# Nanobody mutants against the chicken PARP1 BRCT domain

The starting design was a 116-residue nanobody (VHH) that set its CDR2 and CDR3 loops against helices and loops of the BRCT domain of chicken poly [ADP-ribose] polymerase 1 (PARP1). All structures and binding effects here were computed, not measured.

Target sequence: PQDKPLTNMKILTLGKLSKNKEEVKNIVEELGGKMTTTANKATLCISTQKEVEKMSKKMEEVKDAKVRVVSEEFLKDVKSSNKGFQELLSLH

Starting nanobody: QLQLVESGGGLVQAGGSMRLSCAASGSISNYIMGWHRQAPGKQRELVAAITSRATRYDDSVKGRFTISRDNTKNTVYLQMNSLKVEDTAVYYCARRNLFYPRRDYWGQGTQVTVSS

Modelled complex:
């Protein structure tokens, strides 16, 4: 396929998402990305408003590493949209 | 458009106390509210943040400053105790949403000057 929008992305998830971890992993890998559990290796973090509001130590590590935090809706949009990755980031 | 208006700043002797207020023209529920400060010649830095679930403080103010909020009045407060000369700065109120960072809102700031 010509469109692997998460190529070279390392995806971290934090908090309770609607999709379980295996579902997220499958979507990310289909889109060319890889999963990580380490904030300083991540290029993007998928999380929830509730998790951000906790201001947990892990979330603060993500912010300190300057990793962008997006919602699960971003992952859905990347999967279904004909827009490019950077354009989608600017919309979120 | 959301407006944030800080008040309560002024001149205070070292060791004294001061309370800042930040009145928002709209809801502050479900947002990260924060106080930042900028001293002359320095970059703006986080002082304290509050959400519905947690508070966070910079290490230099922990134990001396307390952030709080009143959602029914759309107001955020910063109680500053045991003030030091190095706390001298313009203090800014901010409303932030980490998922949508293009829409941070900032107040105009209030000057706090701590004299020895």
């Amino acid at each position: 396929p010509q469109d692997k929008p998460l190529t070279n992305m390392k995806i971290l998830t934090l908090g309770k998402l609607s999709k379980n971890k295996e579902e997220v992993k499958n979507i990310v890998e289909e889109l060319g990305g890889k999963m990580t559990t380490t904030a300083n290796k991540a290029t993007l973090c998928i999380s929830t408003q509730k998790e951000v509001e906790k201001m947990s130590k892990k979330m603060e590590e993500v912010k300190d590493a300057k990793v962008r935090v997006v919602s699960e809706e971003f992952l859905k949009d990347v999967k279904s949209s004909n827009k490019g990755f950077q354009e989608l980031l600017s919309l979120h | 458009q959301l407006q944030l208006v800080e008040s309560g700043g002024g001149l205070v002797q070292a060791g004294g106390s001061m309370r800042l207020s930040c009145a928002a023209s709209g809801s502050i529920s479900n947002y990260i509210m924060g106080w930042h400060r900028q001293a002359p010649g320095k970059q703006r830095e986080l002082v304290a943040a509050i959400t519905s679930r947690a508070t966070r403080y910079d290490d230099s103010v922990k134990g001396r400053f307390t952030i709080s909020r009143d959602n029914t009045k759309n107001t955020v407060y910063l109680q500053m105790n045991s003030l030091k000369v190095e706390d001298t700065a313009v203090y800014y109120c901010a409303r932030r949403n980490l998922f949508y960072p293009r829409r941070d809102y900032w107040g105009q700031g209030t000057q706090v000057t701590v004299s020895s």

Numbering is sequential along each chain rather than by an antibody scheme. CDR2 lay over target Glu53, Lys54 and Met55 and formed salt bridges to Glu53 and Glu60. From CDR3, Phe99 nestled around target Val52, Val69 and Val70, while nanobody Tyr100 rested on target His92. Each mutation was made in the nanobody, on the best design so far, and judged against that design.

## 1. p.Thr51His

Predicted affinity fell with p.Thr51His in CDR2. The threonine had hydrogen-bonded to the backbone of target Glu53 and lain against Glu53 and Met55. The mutant could not be placed reliably, perhaps because a histidine ring is too bulky so near the target backbone.

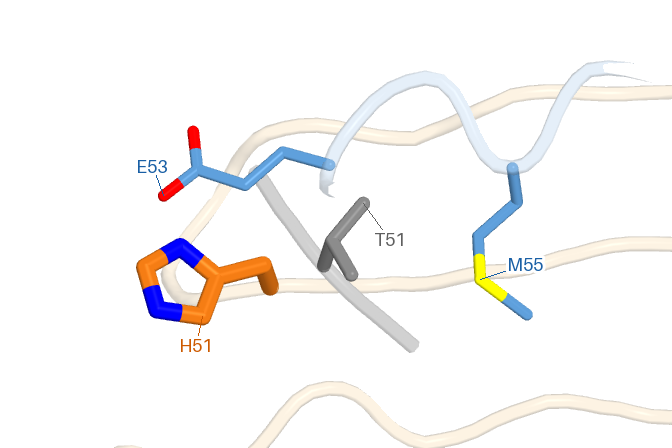
Close-up of p.Thr51His, with the old side chain gray, the new one orange, and target Glu53 and Met55 blue. In every panel, a dashed line is a polar contact in that particular model; only those that persist from model to model count as bonds in the text.

## 2. p.Ser52Gly

The predicted effect of p.Ser52Gly was negative. This CDR2 serine had hydrogen-bonded to target Glu53. No dependable complex emerged with glycine, which lacks the hydroxyl and may also loosen the loop.

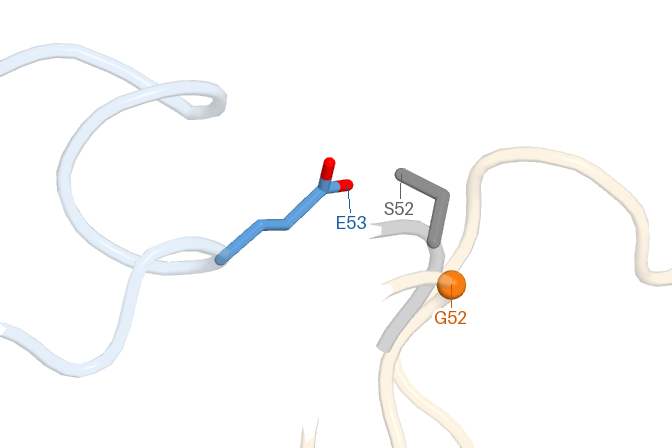
p.Ser52Gly beside target Glu53.

## 3. p.Arg53Lys

With p.Arg53Lys in CDR2, predicted binding was reduced. Arginine had formed a salt bridge with target Glu53 and touched Lys50 and Lys54, despite the nearby positive charge of Lys50. The mutant's placement was uncertain, but keeping the charge was apparently not enough.

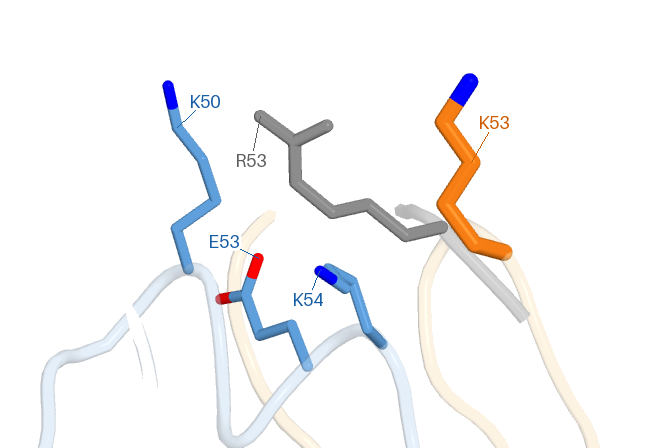
p.Arg53Lys with target Lys50, Glu53 and Lys54.

## 4. p.Arg103Tyr

The CDR3 mutation p.Arg103Tyr greatly improved predicted binding and was carried forward. Neither residue made steady contact with the target. However, nanobody Tyr100 left target His92 and gained a backbone-to-backbone hydrogen bond with target Val69. The benefit may therefore have been indirect, through the loop's shape or its lower positive charge.

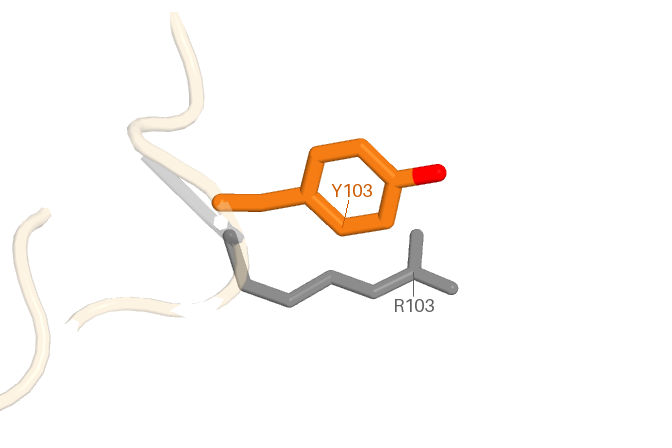
p.Arg103Tyr, with the old binder laid onto the new pose and no target residue near enough to draw.

## 5. p.Leu98Tyr

Predicted affinity fell sharply with p.Leu98Tyr. The CDR3 leucine had fitted against target Gln49, Val52 and Glu53, its backbone hydrogen-bonded to Lys63. The mutant had no trustworthy placement, suggesting too little room for a rigid aromatic ring.

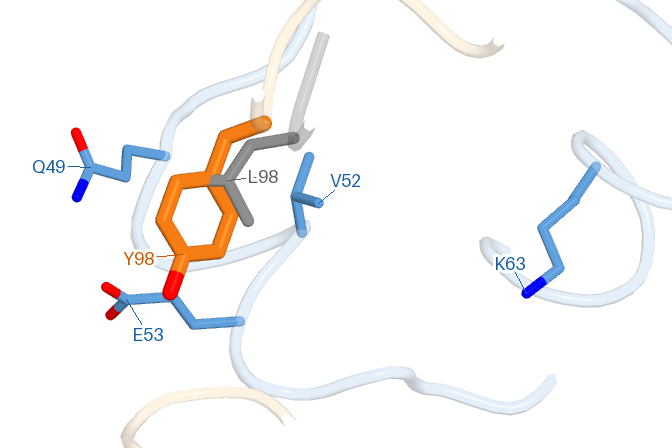
p.Leu98Tyr among target Gln49, Val52, Glu53 and Lys63.

## 6. p.Ala54Pro

In CDR2, p.Ala54Pro had a strongly negative predicted effect. Alanine had sat against target Lys54, whereas the mutant's contacts could not be assigned. Proline restricts the backbone and removes an amide hydrogen, which may have distorted this contact-rich loop.

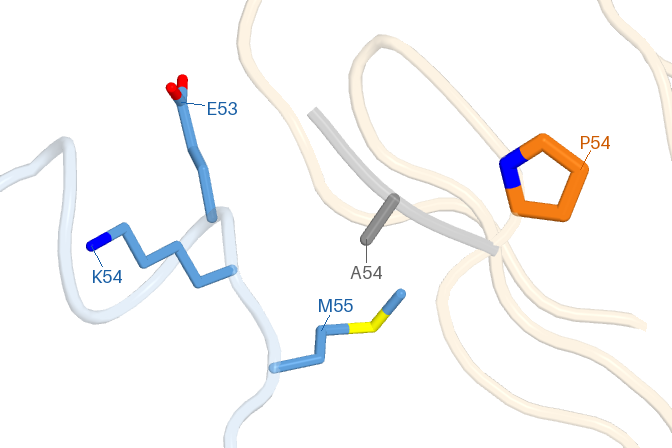
p.Ala54Pro laid onto the earlier pose, with target Glu53, Lys54 and Met55.

## 7. p.Ala49Leu

Predicted binding was much reduced by p.Ala49Leu. This CDR2 alanine had touched target Met55. Although leucine is chemically suited to methionine, no convincing complex was obtained, and its extra bulk probably crowded the site.

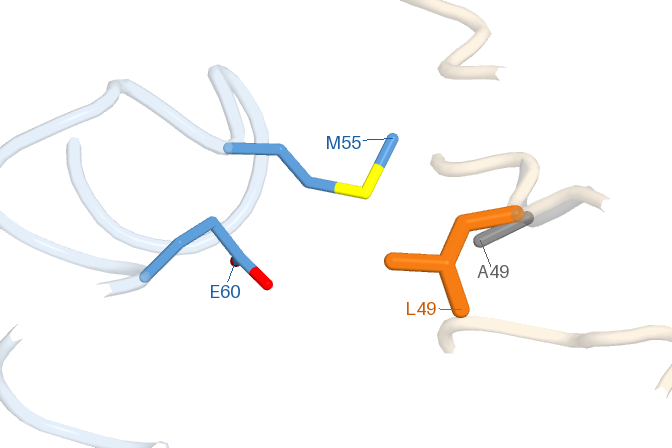
p.Ala49Leu laid onto the earlier pose, with target Met55 and Glu60.

## 8. p.Phe99His

The mutation p.Phe99His brought a large fall in predicted affinity. Phenylalanine had reached from CDR3 to target Thr48, Gln49, Val52, Val69, Val70 and Ser71. The mutant's position was unresolved, and its smaller, more polar ring plausibly matched the valines poorly.

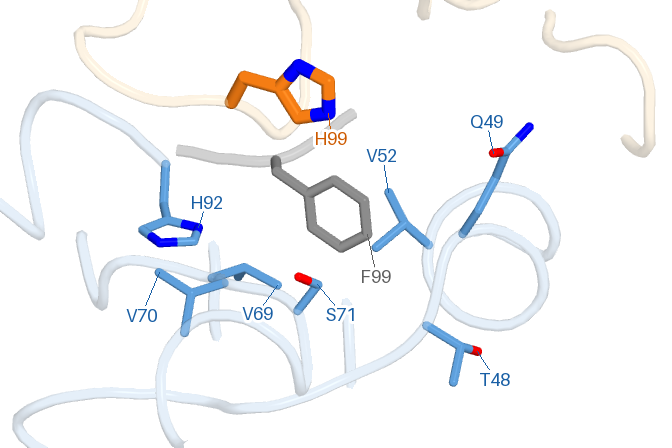
p.Phe99His laid onto the earlier pose, with target residues including Val52, Val69, Val70 and His92.

## 9. p.Thr55Arg

Predicted binding was essentially unchanged by p.Thr55Arg, which was not kept. Both residues only grazed target Met55 from CDR2, which may explain the tolerance. Elsewhere, nanobody Tyr100 traded its backbone bond to target Val69 for contacts with Leu91 and His92, and nanobody Pro101 met target Arg68.

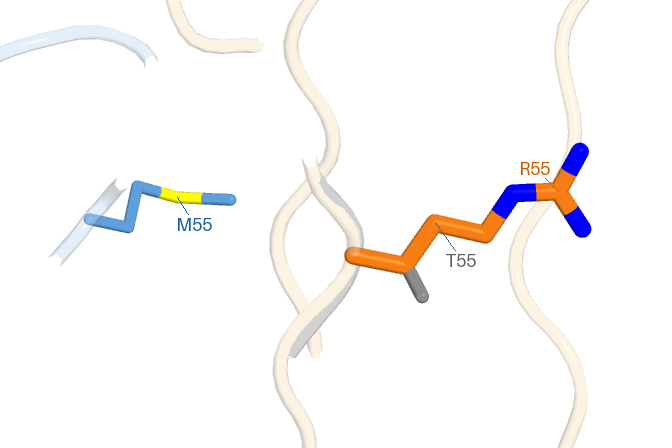
p.Thr55Arg near target Met55.

## 10. p.Phe99Leu

For p.Phe99Leu, the predicted effect was strongly negative. No reliable arrangement replaced the phenyl ring's contacts with the target's valine-rich patch. Leucine is nonpolar too, so hydrophobicity alone seemed insufficient.

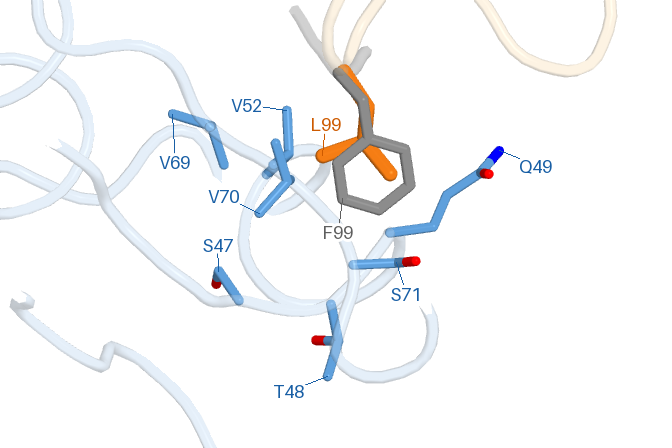
p.Phe99Leu with target residues including Gln49, Val52, Val69 and Val70.

## 11. p.Arg102Leu

Predicted affinity dropped steeply with p.Arg102Leu in CDR3. Arginine had merely brushed target Leu91, and the mutant could not be positioned with confidence. So slight a contact does not explain the loss.

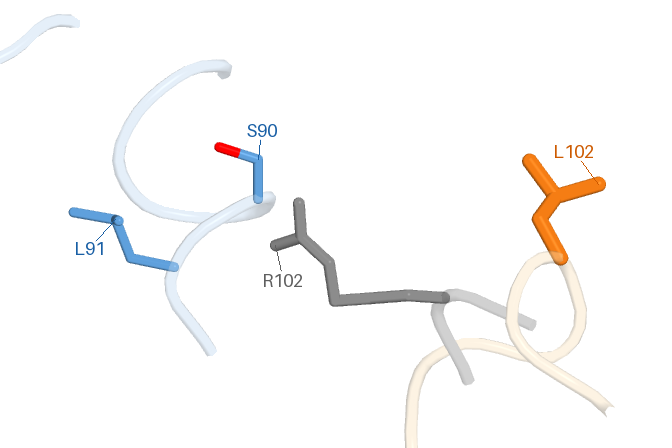
p.Arg102Leu laid onto the earlier pose, with target Ser90 and Leu91.

## 12. p.Thr51Ser

With p.Thr51Ser, predicted binding was greatly reduced. Serine retains a hydroxyl that could bond to the backbone of target Glu53, yet the mutant found no well-defined pose. Threonine's methyl group may help it fit against target Glu53 and Met55, or hold the hydroxyl in place.

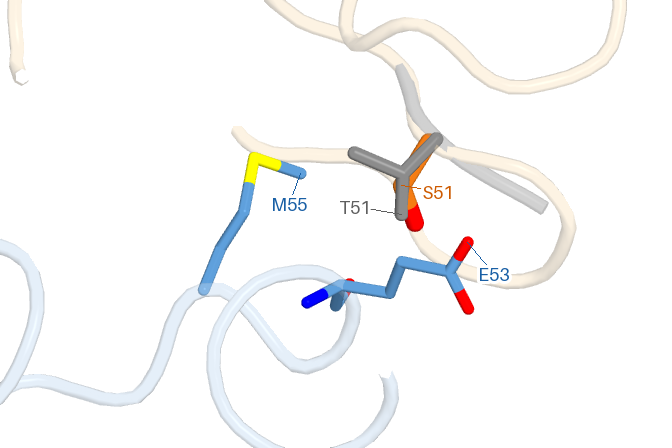
p.Thr51Ser laid onto the earlier pose, with target Glu53 and Met55.

## 13. p.Phe99Ile

The mutation p.Phe99Ile sharply lowered predicted affinity. How the mutant would meet the target's valines remained unclear. Taken with histidine and leucine, isoleucine suggested that this patch needs a ring that is broad, flat and nonpolar.

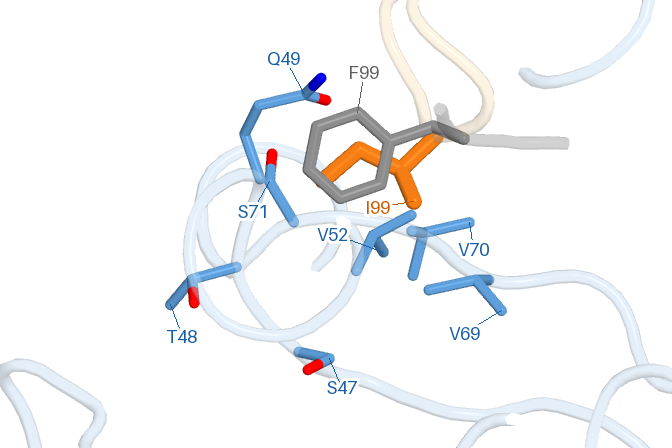
p.Phe99Ile with target residues including Thr48, Val52, Val69 and Val70.

## 14. p.Leu98Met

The predicted effect of p.Leu98Met was negative. Methionine kept the contacts with target Val52 and Glu53 and the backbone bond to Lys63, but no longer touched Gln49. Nanobody Tyr100 also lost its bond to target Val69. A flexible chain seemed easier to accommodate than tyrosine, though less snug than leucine.

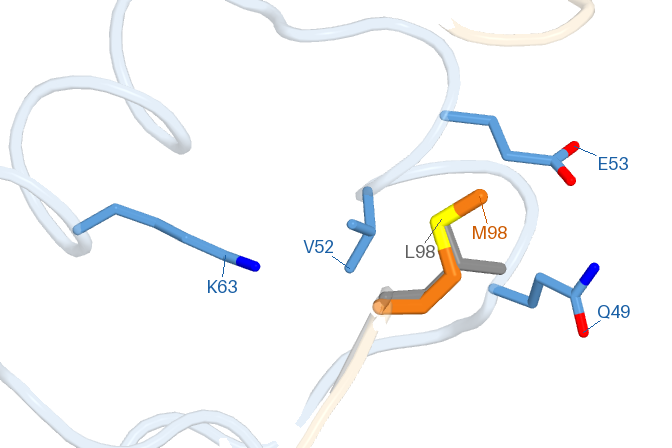
p.Leu98Met among target Gln49, Val52, Glu53 and Lys63.

## 15. p.Arg53Lys

Made this time in the design carrying Tyr103, p.Arg53Lys again reduced predicted binding. Lysine still touched target Glu53 but lost the salt bridge and the contacts with Lys50 and Lys54. The bond from nanobody Tyr100 to target Val69 also disappeared. Arginine's longer reach and broad guanidinium group probably suit this site better.

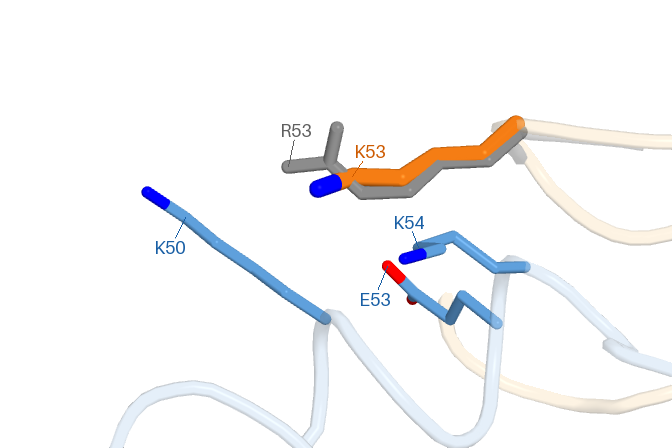
p.Arg53Lys beside target Lys50, Glu53 and Lys54.

## 16. p.Tyr100Asn

Predicted affinity rose substantially with p.Tyr100Asn in CDR3, and this mutant became the best design so far. Tyrosine had leaned on target Arg68 and made the backbone bond with Val69. Asparagine instead hydrogen-bonded to the backbone of target Ser90 and touched His92. Target Arg68 gained a hydrogen bond from the backbone of nanobody Phe99 and a contact with nanobody Pro101. The short polar side chain may have let the loop settle more favorably, even without the Val69 bond.

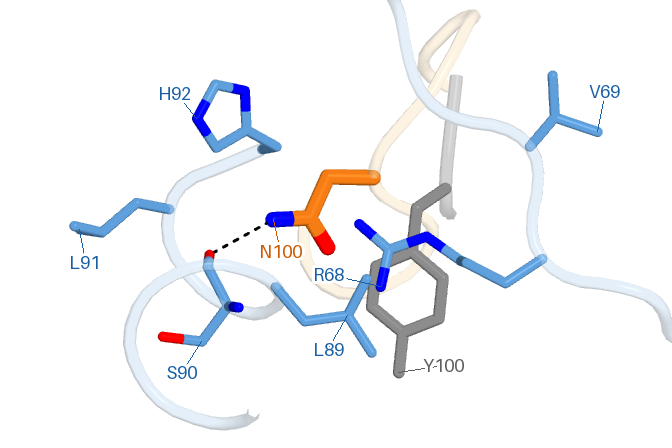
p.Tyr100Asn with target residues including Arg68, Val69, Ser90 and His92.

## 17. p.Arg56Asn

In CDR2, p.Arg56Asn had a large negative predicted effect. Arginine had formed salt bridges with target Glu60 and Asp64, whereas the short, neutral asparagine kept only the contact with Met55. Nanobody Ala54 also parted from target Met55, and the hydrogen bonds to target Arg68 and Ser90 vanished. The charge pairing may thus have steadied the wider interface.

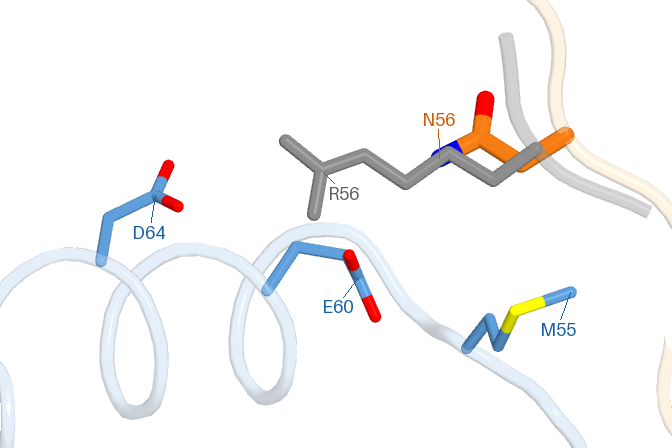
p.Arg56Asn with target Met55, Glu60 and Asp64.

## The final design and what the target favors

The best design overall was mutant 16, carrying p.Arg103Tyr and p.Tyr100Asn. Its predicted binding was far better than the starting design's, and its interface was modelled with moderate confidence.

Final nanobody: QLQLVESGGGLVQAGGSMRLSCAASGSISNYIMGWHRQAPGKQRELVAAITSRATRYDDSVKGRFTISRDNTKNTVYLQMNSLKVEDTAVYYCARRNLFNPRYDYWGQGTQVTVSS

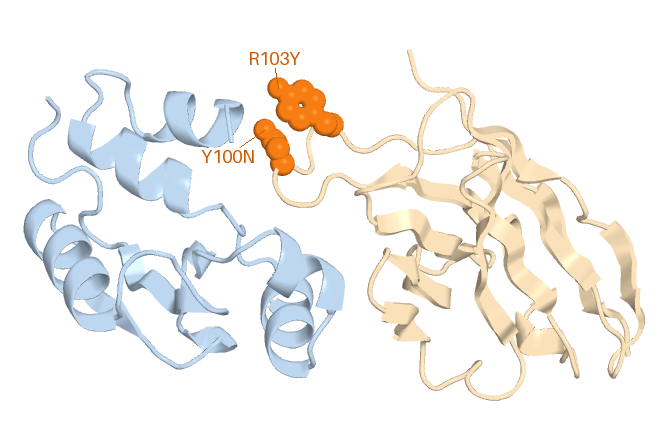
The final complex, with the target pale blue, the nanobody pale orange and side chains that differ from the start as orange spheres.

In CDR2, the predictions favored arginines at positions 53 and 56, the first paired with target Glu53 and the second with Glu60 and Asp64. They also favored nanobody Thr51 and Ser52 for hydrogen bonding to target Glu53, and small alanines at positions 49 and 54 beside target Met55. Nanobody position 55 accepted either threonine or arginine.

In CDR3, they favored leucine at 98, phenylalanine at 99 against the target's valines, and a short polar asparagine at 100 near target Ser90. Nanobody Arg102 and Tyr103 were preferred despite little or no direct contact.

The predictions argued against extra bulk at nanobody positions 49, 51 and 98, proline at 54, and trimming Thr51 or Ser52. They also disfavored neutral replacements for Arg56 and Arg102, and seemingly conservative swaps such as lysine at 53, methionine at 98, or histidine or an aliphatic residue at 99.